# Editing a minibinder against a type I restriction-modification specificity protein

The target is a type I restriction modification DNA specificity domain-containing protein from Micrococcaceae.

Target sequence: MASPLAAVESQSRGKEEDAVATWWTTADLRRIEWKIALATPEPERLFDGVPLADLAIEIKPGKSFDRNTTLTAPADGALPVMTGSGLAGRPITRWMIETPTSSVAEAGDLLIAVVGERANARVAEKRSIIDSGVYRVRLAEPHLTKMVAAFLNGQPGYGLRNILLFGNVIPRVSLKDLGQMRIPESVLRRDAPDGPLEPLAERLERLLWSK

Starting binder: MSLEEKIREFSEEALKALEENIEILEEILEKLEEGSPNAEKTKEIIEILREAKSRVEKILEKLS

Structure prediction before any mutation:
Amino acid sequence: MASPLAAVESQSRGKEEDAVATWWTTADLRRIEWKIALATPEPERLFDGVPLADLAIEIKPGKSFDRNTTLTAPADGALPVMTGSGLAGRPITRWMIETPTSSVAEAGDLLIAVVGERANARVAEKRSIIDSGVYRVRLAEPHLTKMVAAFLNGQPGYGLRNILLFGNVIPRVSLKDLGQMRIPESVLRRDAPDGPLEPLAERLERLLWSK
Amino acid sequence: MSLEEKIREFSEEALKALEENIEILEEILEKLEEGSPNAEKTKEIIEILREAKSRVEKILEKLS
């Protein structure tokens, strides 16, 4: 098997100019290297701050629902169903009549994706049924909800989330790990975040794919 | 697995991978024409990986 270095032999041929791109595409663990280079957080952000569980009145998972009991258009008495794909920005496509066993988010609750590298956190805009792809968090201080969502979506929260996913066969964040994520004091006091925190990932990708 | 154990496991794997790939890139750099655009780009990539390595080393230091 030829190493990536074999493609960088002579300056007399243009193929040598592609050695770095070859390195990126042939690395056995490109996703892991990307996470290593790109999402590694500043150390103090891992150990400082308040666990989410200490900020929350309640952290609840969503529940699976029977697709046969859902509607494909809004109707009187039916709540929208929020899913992981809905958190990722896809339109709501299902509505459902609430039952006593439904998992329900109220307007103002913090919604967080269960699966995937991105939290896609948001403040619930309306009362919604939430499926098993969504966690619901109710903070003791509701005015902090938007700032906590922004932290989880930002570079430091992305890095922490990806550490929690490391080694998992399915990229799922457990309820326990979610509760143990530390929210920095600066977020809790509504202080401006540190200066621009361009992720190493974005620097590397920009560098690799520039002209 | 505890949060600290997850952080340690991630950091140890990250450090190993960063060291391995910095070595590969340093070998690539040795074969590139000094001062060429690709040599400069490779140096910048190495700097990014070294910054990540430094962060990982500090994380491991705090866990020790």
């Amino acid at each position: 098997m030829a190493s990536p270095l074999a493609a960088v032999e002579s300056q007399s041929r243009g193929k040598e100019e592609d050695a770095v791109a070859t390195w990126w595409t042939t690395a056995d663990l490109r996703r892991i290297e990307w996470k290593i280079a790109l999402a590694t957080p500043e150390p103090e952000r891992l150990f400082d701050g308040v666990p989410l569980a200490d900020l929350a009145i309640e952290i609840k998972p969503g529940k699976s629902f029977d697709r046969n009991t859902t509607l494909t258009a809004p109707a009187d008495g039916a709540l929208p169903v929020m899913t992981g794909s809905g958190l990722a920005g896809r339109p709501i496509t299902r509505w459902m009549i609430e039952t006593p066993t439904s998992s329900v988010a109220e307007a103002g609750d913090l919604l967080i994706a269960v699966v995937g590298e991105r939290a896609n956190a948001r403040v619930a805009e309306k009362r919604s049924i939430i499926d098993s792809g969504v966690y619901r968090v109710r903070l003791a201080e509701p005015h902090l909800t938007k700032m906590v969502a922004a932290f989880l979506n930002g570079q430091p929260g992305y890095g922490l989330r990806n550490i929690l996913l490391f080694g998992n066969v399915i990229p799922r964040v457990s309820l326990k790990d979610l509760g143990q994520m530390r929210i920095p004091e600066s977020v809790l006091r509504r202080d401006a975040p540190d200066g621009p925190l361009e992720p190493l990932a974005e620097r590397l990708e920009r560098l690799l794919w520039s002209k | 697995m505890s949060l600290e154990e997850k952080i340690r496991e991630f950091s140890e794997e990250a450090l190993k991978a960063l060291e391995e790939n910095i070595e590969i890139l340093e070998e690539i750099l040795e074969k590139l024409e000094e001062g060429s655009p690709n040599a400069e780009k490779t140096k910048e990539i190495i700097e990014i990986l070294r910054e990540a390595k430094s962060r990982v080393e500090k994380i491991l230091e705090k866990l020790s």

All structures and binding outcomes here are computed, and none is measured.

## The region around target W23 and L204

Round 1 tries I28->E/L49->F, and predicted affinity stays level with the starting binder, our first reference. Binder E28 leans on target W23, which I28 only grazed, while F49 leaves W23 for target L29 and L204. Binder N21 also loses its hydrogen bond to W23. These trades may cancel, and neither edit is kept.

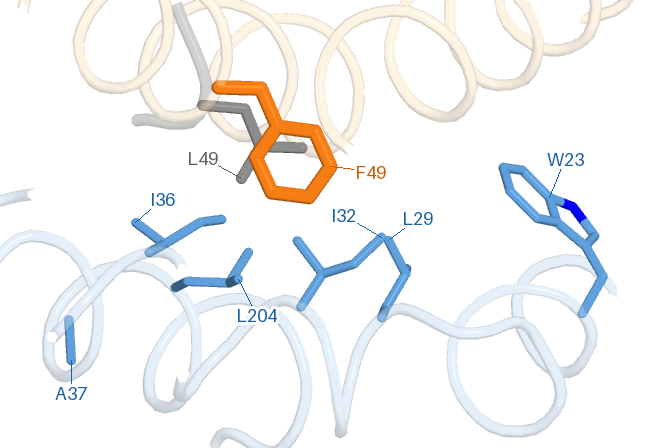
L49->F near target W23, L29 and L204, with the old side chain gray, the new one orange and target residues blue. Dashes in these pictures mark polar contacts in a single prediction; the description keeps to bonds found in a majority of the models.

In round 2, L25->M/E27->R/I48->P leaves the binder neither more nor less potent in the prediction. The pose shifts: binder M25 moves from target W23 to W24 and A27, and R27 loses target L5. Binder I48 lay against target L200, R203 and L204, but proline retains only L204. New contacts elsewhere may compensate. The reference stands.

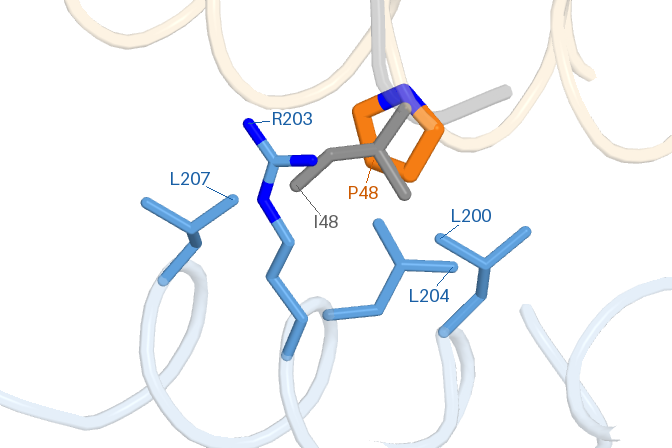
I48->P beside target L200, R203, L204 and L207.

Round 3, N38->H/K41->R/R55->K, is expected to bind no differently and is not carried forward. Binder H38 still hydrogen bonds to target E17, and R41 to the backbone of target L207 and L208. Binder K55 keeps the bond to target T40's backbone but loses arginine's packing. Preserving these polar links may be enough.

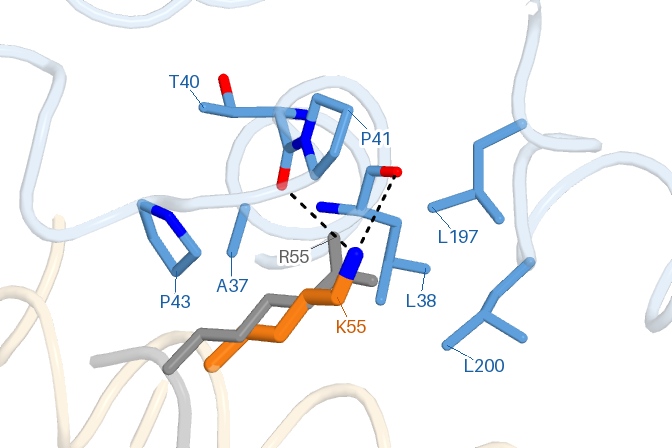
R55->K near target T40, P41, P43 and L200.

## The patches around target L164 and F47

Round 4 brings L3->Y/K62->R, and predicted affinity improves. Binder Y3 keeps leucine's contacts with target L164 and Q180, and its larger ring also reaches L160. Binder R62 exchanges lysine's packing against target P43 and F47 for a salt bridge to D48. Either could explain the gain, and both enter the reference.

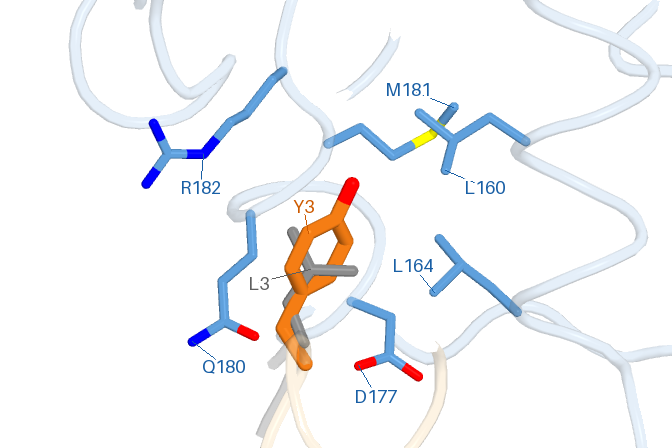
L3->Y among target L160, L164 and Q180.

With A14->S/N38->V/K41->G, round 5 leaves modelled potency about where it was. Binder position 14 remains small and only brushes the target, V38 moves from target E16 to E17, and G41 gives up target L207. This suggests that the lysine contributes little here. The reference is unchanged.

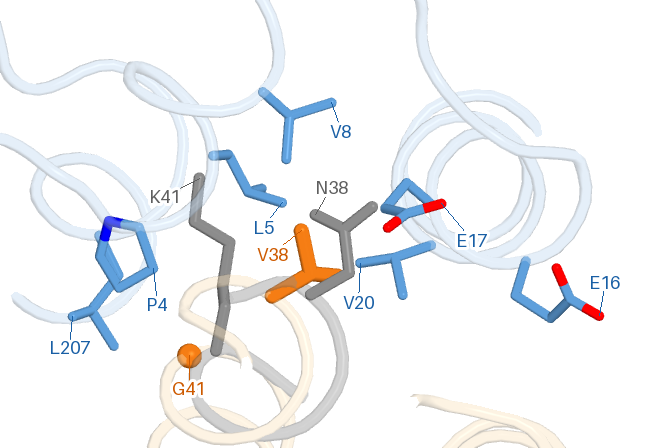
N38->V/K41->G near target E16, E17 and L207.

Round 6, F10->R/P37->K/K58->R, is predicted to bind better, and all three edits are kept. Binder F10 rested against target E33, I36, I163 and F166. Arginine retains I163 and hydrogen bonds to the backbone of I163 and L165, as suits a side chain rich in donors.

Binder K37 adds a bond to target K211's backbone, where proline had no stable contact. Binder R58 turns a glancing contact with target E44 into a salt bridge and bonds to the backbone of P41. With polar links appearing at all three sites, the credit cannot be divided.

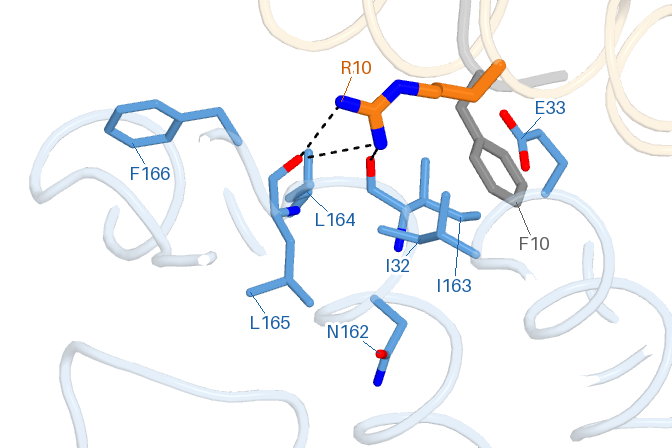
F10->R beside target I163, L165 and F166.

For round 7, Y3->F/K6->N/L18->M, computed affinity drops, so the reference stays. Binder F3 holds target L164 and Q180 but loses F47 and M181. Neutral N6 cannot make lysine's salt bridge to target D177, and binder R10 loses its bond to I163. Binder M18 meets target W34 just as leucine did, so the trouble probably lies near the binder's N-terminus.

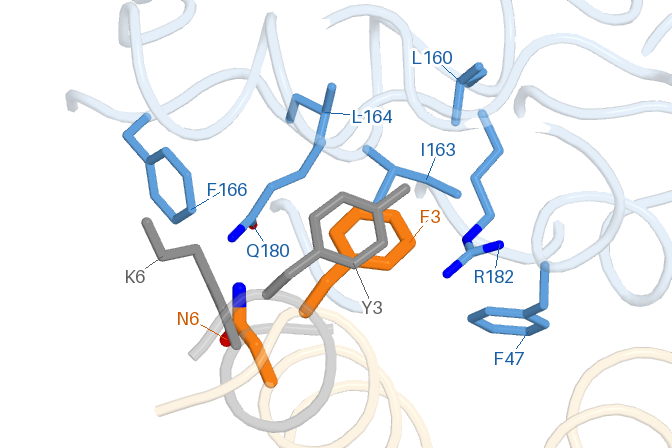
Y3->F/K6->N near target F47, L164, F166 and Q180.

## Along the second helix and its neighbours

Round 8's L18->V/N38->E/R55->L renders the binder less potent in the model and is dropped. The shorter binder V18 loses target W34, while E38 gains a backbone bond to target V20. Binder R55 hydrogen bonded to the backbone of target A37 and T40 and touched P41, P43 and L200, whereas leucine only rests on T40. Nearby, binder R58 loses its bond to P41. Any of these losses could contribute.

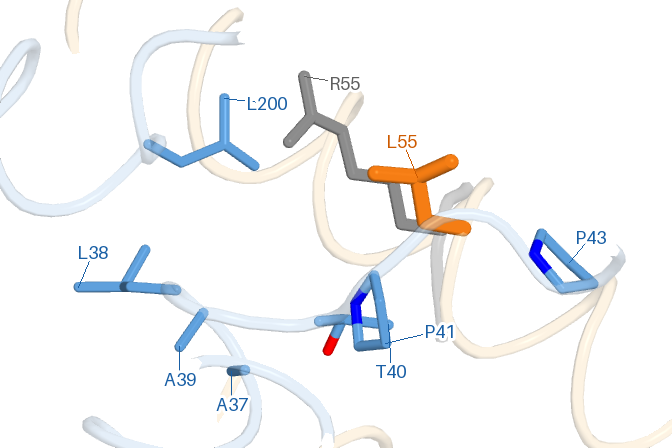
R55->L near target A37, T40, P43 and L200.

Round 9 tries K6->R/E33->Y/L63->I, which is expected to bind worse. Binder R6 keeps the salt bridge to target D177 and adds packing, and I63 still meets target F47. In the binder's loop, Y33 loses a backbone hydrogen bond to target E16, but also removes a like-charge pairing. Binder R10 again loses its bond to target I163, though the contacts give no clear cause. The reference holds.

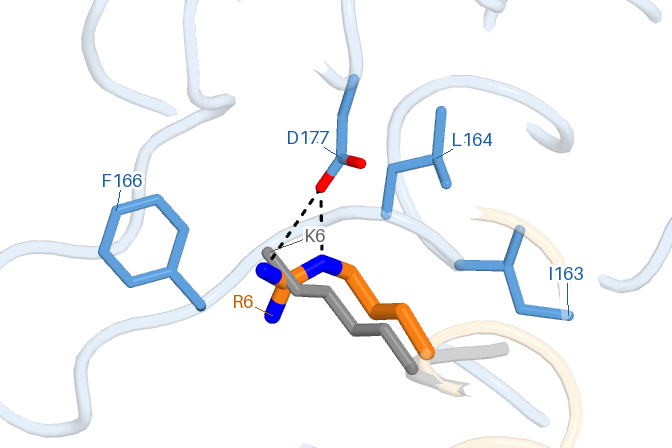
K6->R beside target L164, F166 and D177.

In round 10, L25->F/L49->V/I59->V roughly retains predicted affinity and is not adopted. Binder F25 stays against target W23, while V49 loses it. Binder V59 still covers target P43 and F47, suggesting that this nonpolar patch accepts a slightly smaller branched side chain.

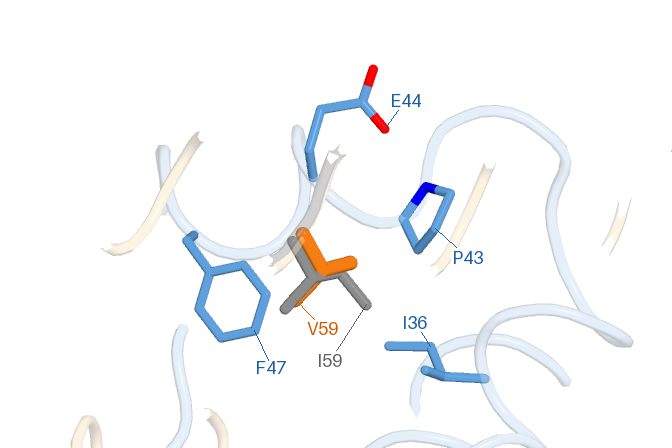
I59->V beside target P43 and F47.

Round 11, K37->N/I48->V/R55->K, makes no clear difference to modelled potency, so the reference remains. Binder N37 loses the bond to target K211, and V48 loses target L200 but keeps R203 and L204. Binder K55 trades arginine's backbone bonds for a salt bridge to target E42. Those bonds appear dispensable, at least with this compensation.

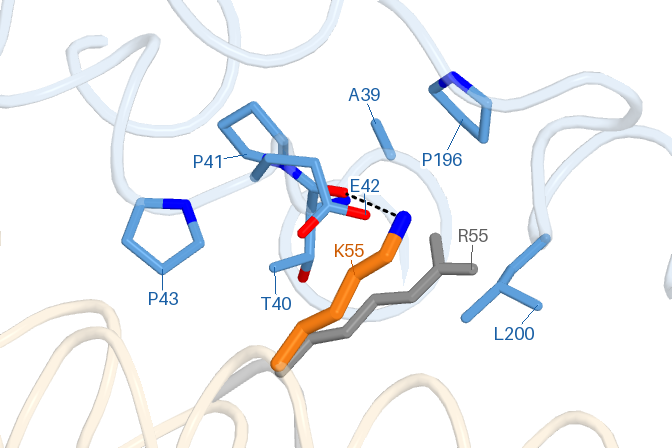
R55->K near target T40, E42 and L200.

## The target helix from E33 to A37 and its surroundings

Round 12 introduces A14->N/A17->F/T42->W, predicted to bind better, and this becomes the reference. Binder A17 touched only target W34, while phenylalanine spreads across E33, W34 and A37. Binder W42 reaches target V20 and W23, where threonine merely skimmed V20, and position 14 moves from target E33 to A37. The two large rings plausibly bury more surface, but the pose also shifts and no edit is tested alone.

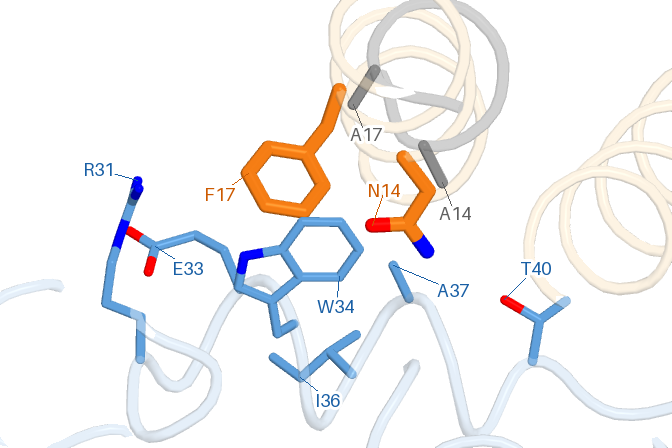
A14->N/A17->F against target E33, W34 and A37.

In round 13, Y3->E/L18->F/N38->G sends predicted affinity sharply down, and the edits are discarded. Binder Y3 bonded to target L46's backbone and lay against L164 and Q180, of which glutamate keeps only L164. A negative charge may be a poor fit among leucines and near target D177. Binder F18 also moves from target A37 to W34, G38 remains peripheral and the pose shifts, so E3 is only a suspect.

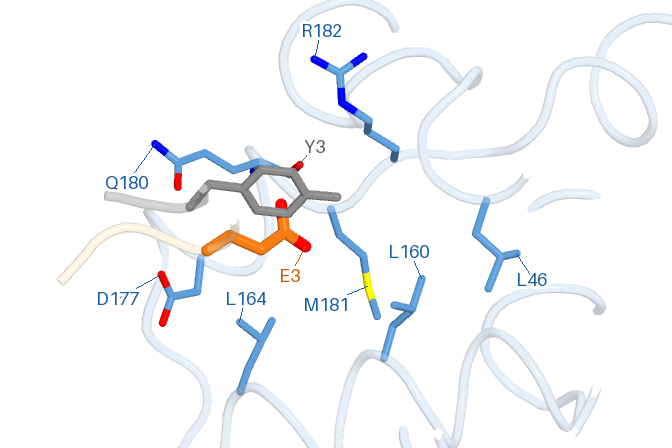
Y3->E near target L46, L164, D177 and Q180.

Round 14's L32->I/I45->M/L49->R leaves the binder far less potent in the prediction, and the reference stands. Binder I32 loses target E16, and M45 loses target L204 while keeping L207. Binder R49 leaves target W34 to hydrogen bond with T25. The pose shifts, taking binder I24 and L25 off target W23. Phenylalanine and valine were tolerated at position 49, so a charge in this nonpolar region is a plausible cause.

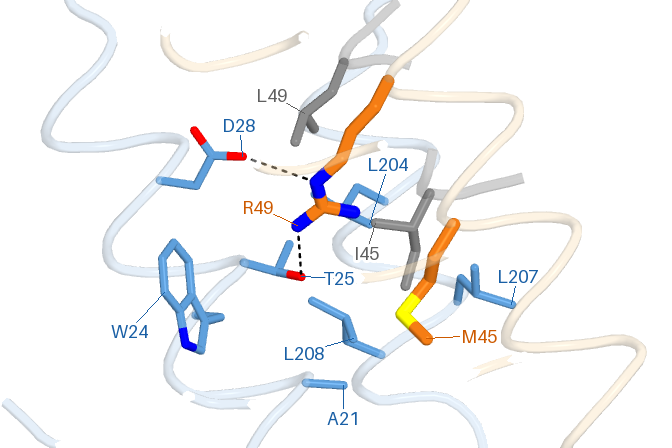
I45->M/L49->R near target T25, L204 and L207.

Round 15 tests E13->K/N14->R/R55->L, and the binder is expected to bind better. All three edits join the reference. Binder N14 only rested on target A37. Arginine lays its long chain against target I36, A37 and I163, and hydrogen bonds to T40, N162 and the backbone of I36. Binder R10 also regains its bond to I163.

Binder position 13 makes no stable contact before or after. Binder L55 still touches target T40 and E42 but loses arginine's polar links. Since that edit also appeared in round 8's decline, R14 is the likelier source of the gain.

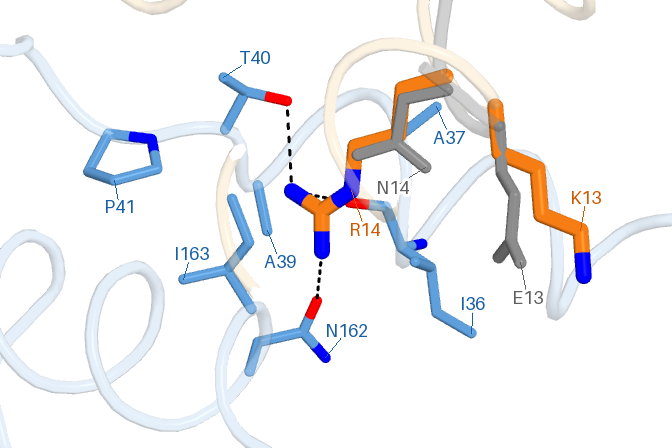
E13->K/N14->R near target I36, T40, N162 and I163.

With R14->V/N21->E/R58->K in round 16, computed affinity falls and the reference is retained. Binder V14 touches target A37 and F166 but has no side-chain donors to replace arginine's. Binder E21 loses the hydrogen bond to target W23, and K58 loses salt bridges to target E42 and E44. Binder R10's bonds to target I163 and L165 go too, so the cost may be widely spread.

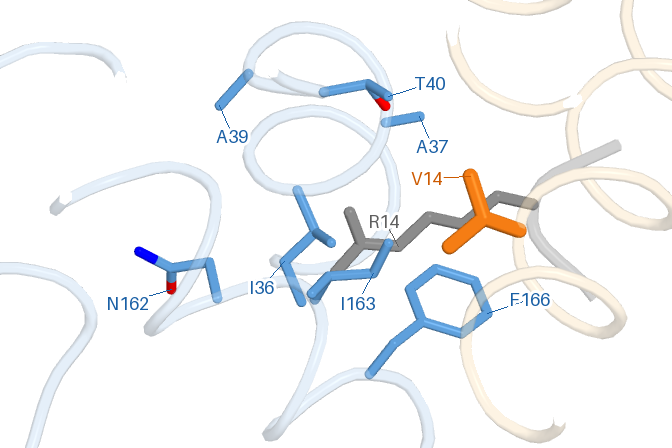
R14->V near target A37, T40, N162 and F166.

Round 17, R14->I/I59->A/R62->K, lowers predicted potency and is not kept. Binder I14 preserves the packing against target I36, A37 and I163 without the hydrogen bonds, hinting that packing alone is not enough. However, binder A59 also nearly loses target P43, L46 and F47, and K62 loses the salt bridge to target D48, so position 14 cannot take all the blame.

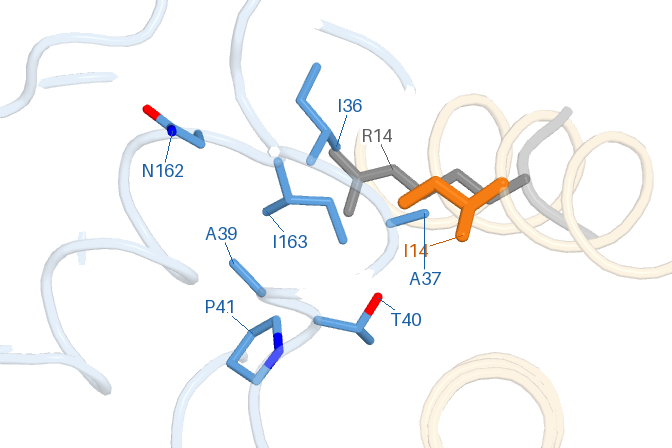
R14->I beside target I36, A37, N162 and I163.

## The whole interface

The best design comes from round 15. It is predicted to bind far better than the starting binder, with a confidently modelled interface. Relative to the start, it carries L3->Y/F10->R/E13->K/A14->R/A17->F/P37->K/T42->W/R55->L/K58->R/K62->R.

Final binder: MSYEEKIRERSEKRLKFLEENIEILEEILEKLEEGSKNAEKWKEIIEILREAKSLVERILERLS

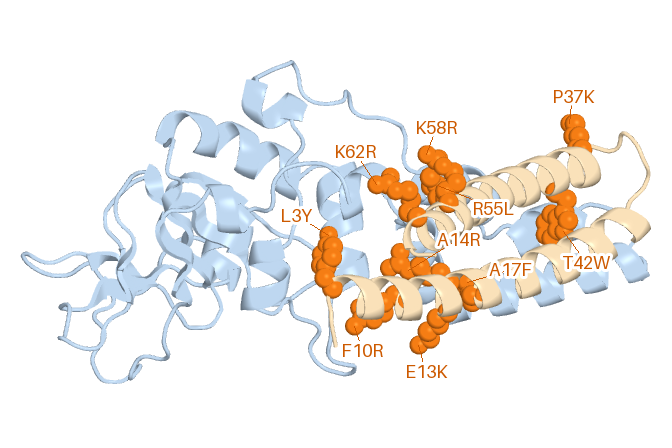
The final complex, with the target pale blue, the binder pale orange and side chains that differ from the start as orange spheres.

Because every round combines edits, preferences at single positions are inferences. On the binder's first helix, the predictions favor tyrosine at 3 against target L164 and Q180, and lysine at 6 opposite target D177. They favor arginines at 10 and 14, which both pack and donate hydrogen bonds around target I36, T40 and N162 to L165. An aromatic ring at binder 17 covers target W34 and A37.

On the second helix, they favor tryptophan at 42 near target V20, and nonpolar side chains at 45, 48 and 49 facing target L204, L200 and W34. Binder 59 suits isoleucine or valine against target P43 and F47, while arginines at 58 and 62 pair with target E42, E44 and D48. Binder positions 37, 41 and 55 look more permissive.

The predictions argue against an acid at binder 3, a charge at 49, a purely hydrophobic residue at 14, alanine at 59, and giving up the salt bridges at 6, 58 or 62.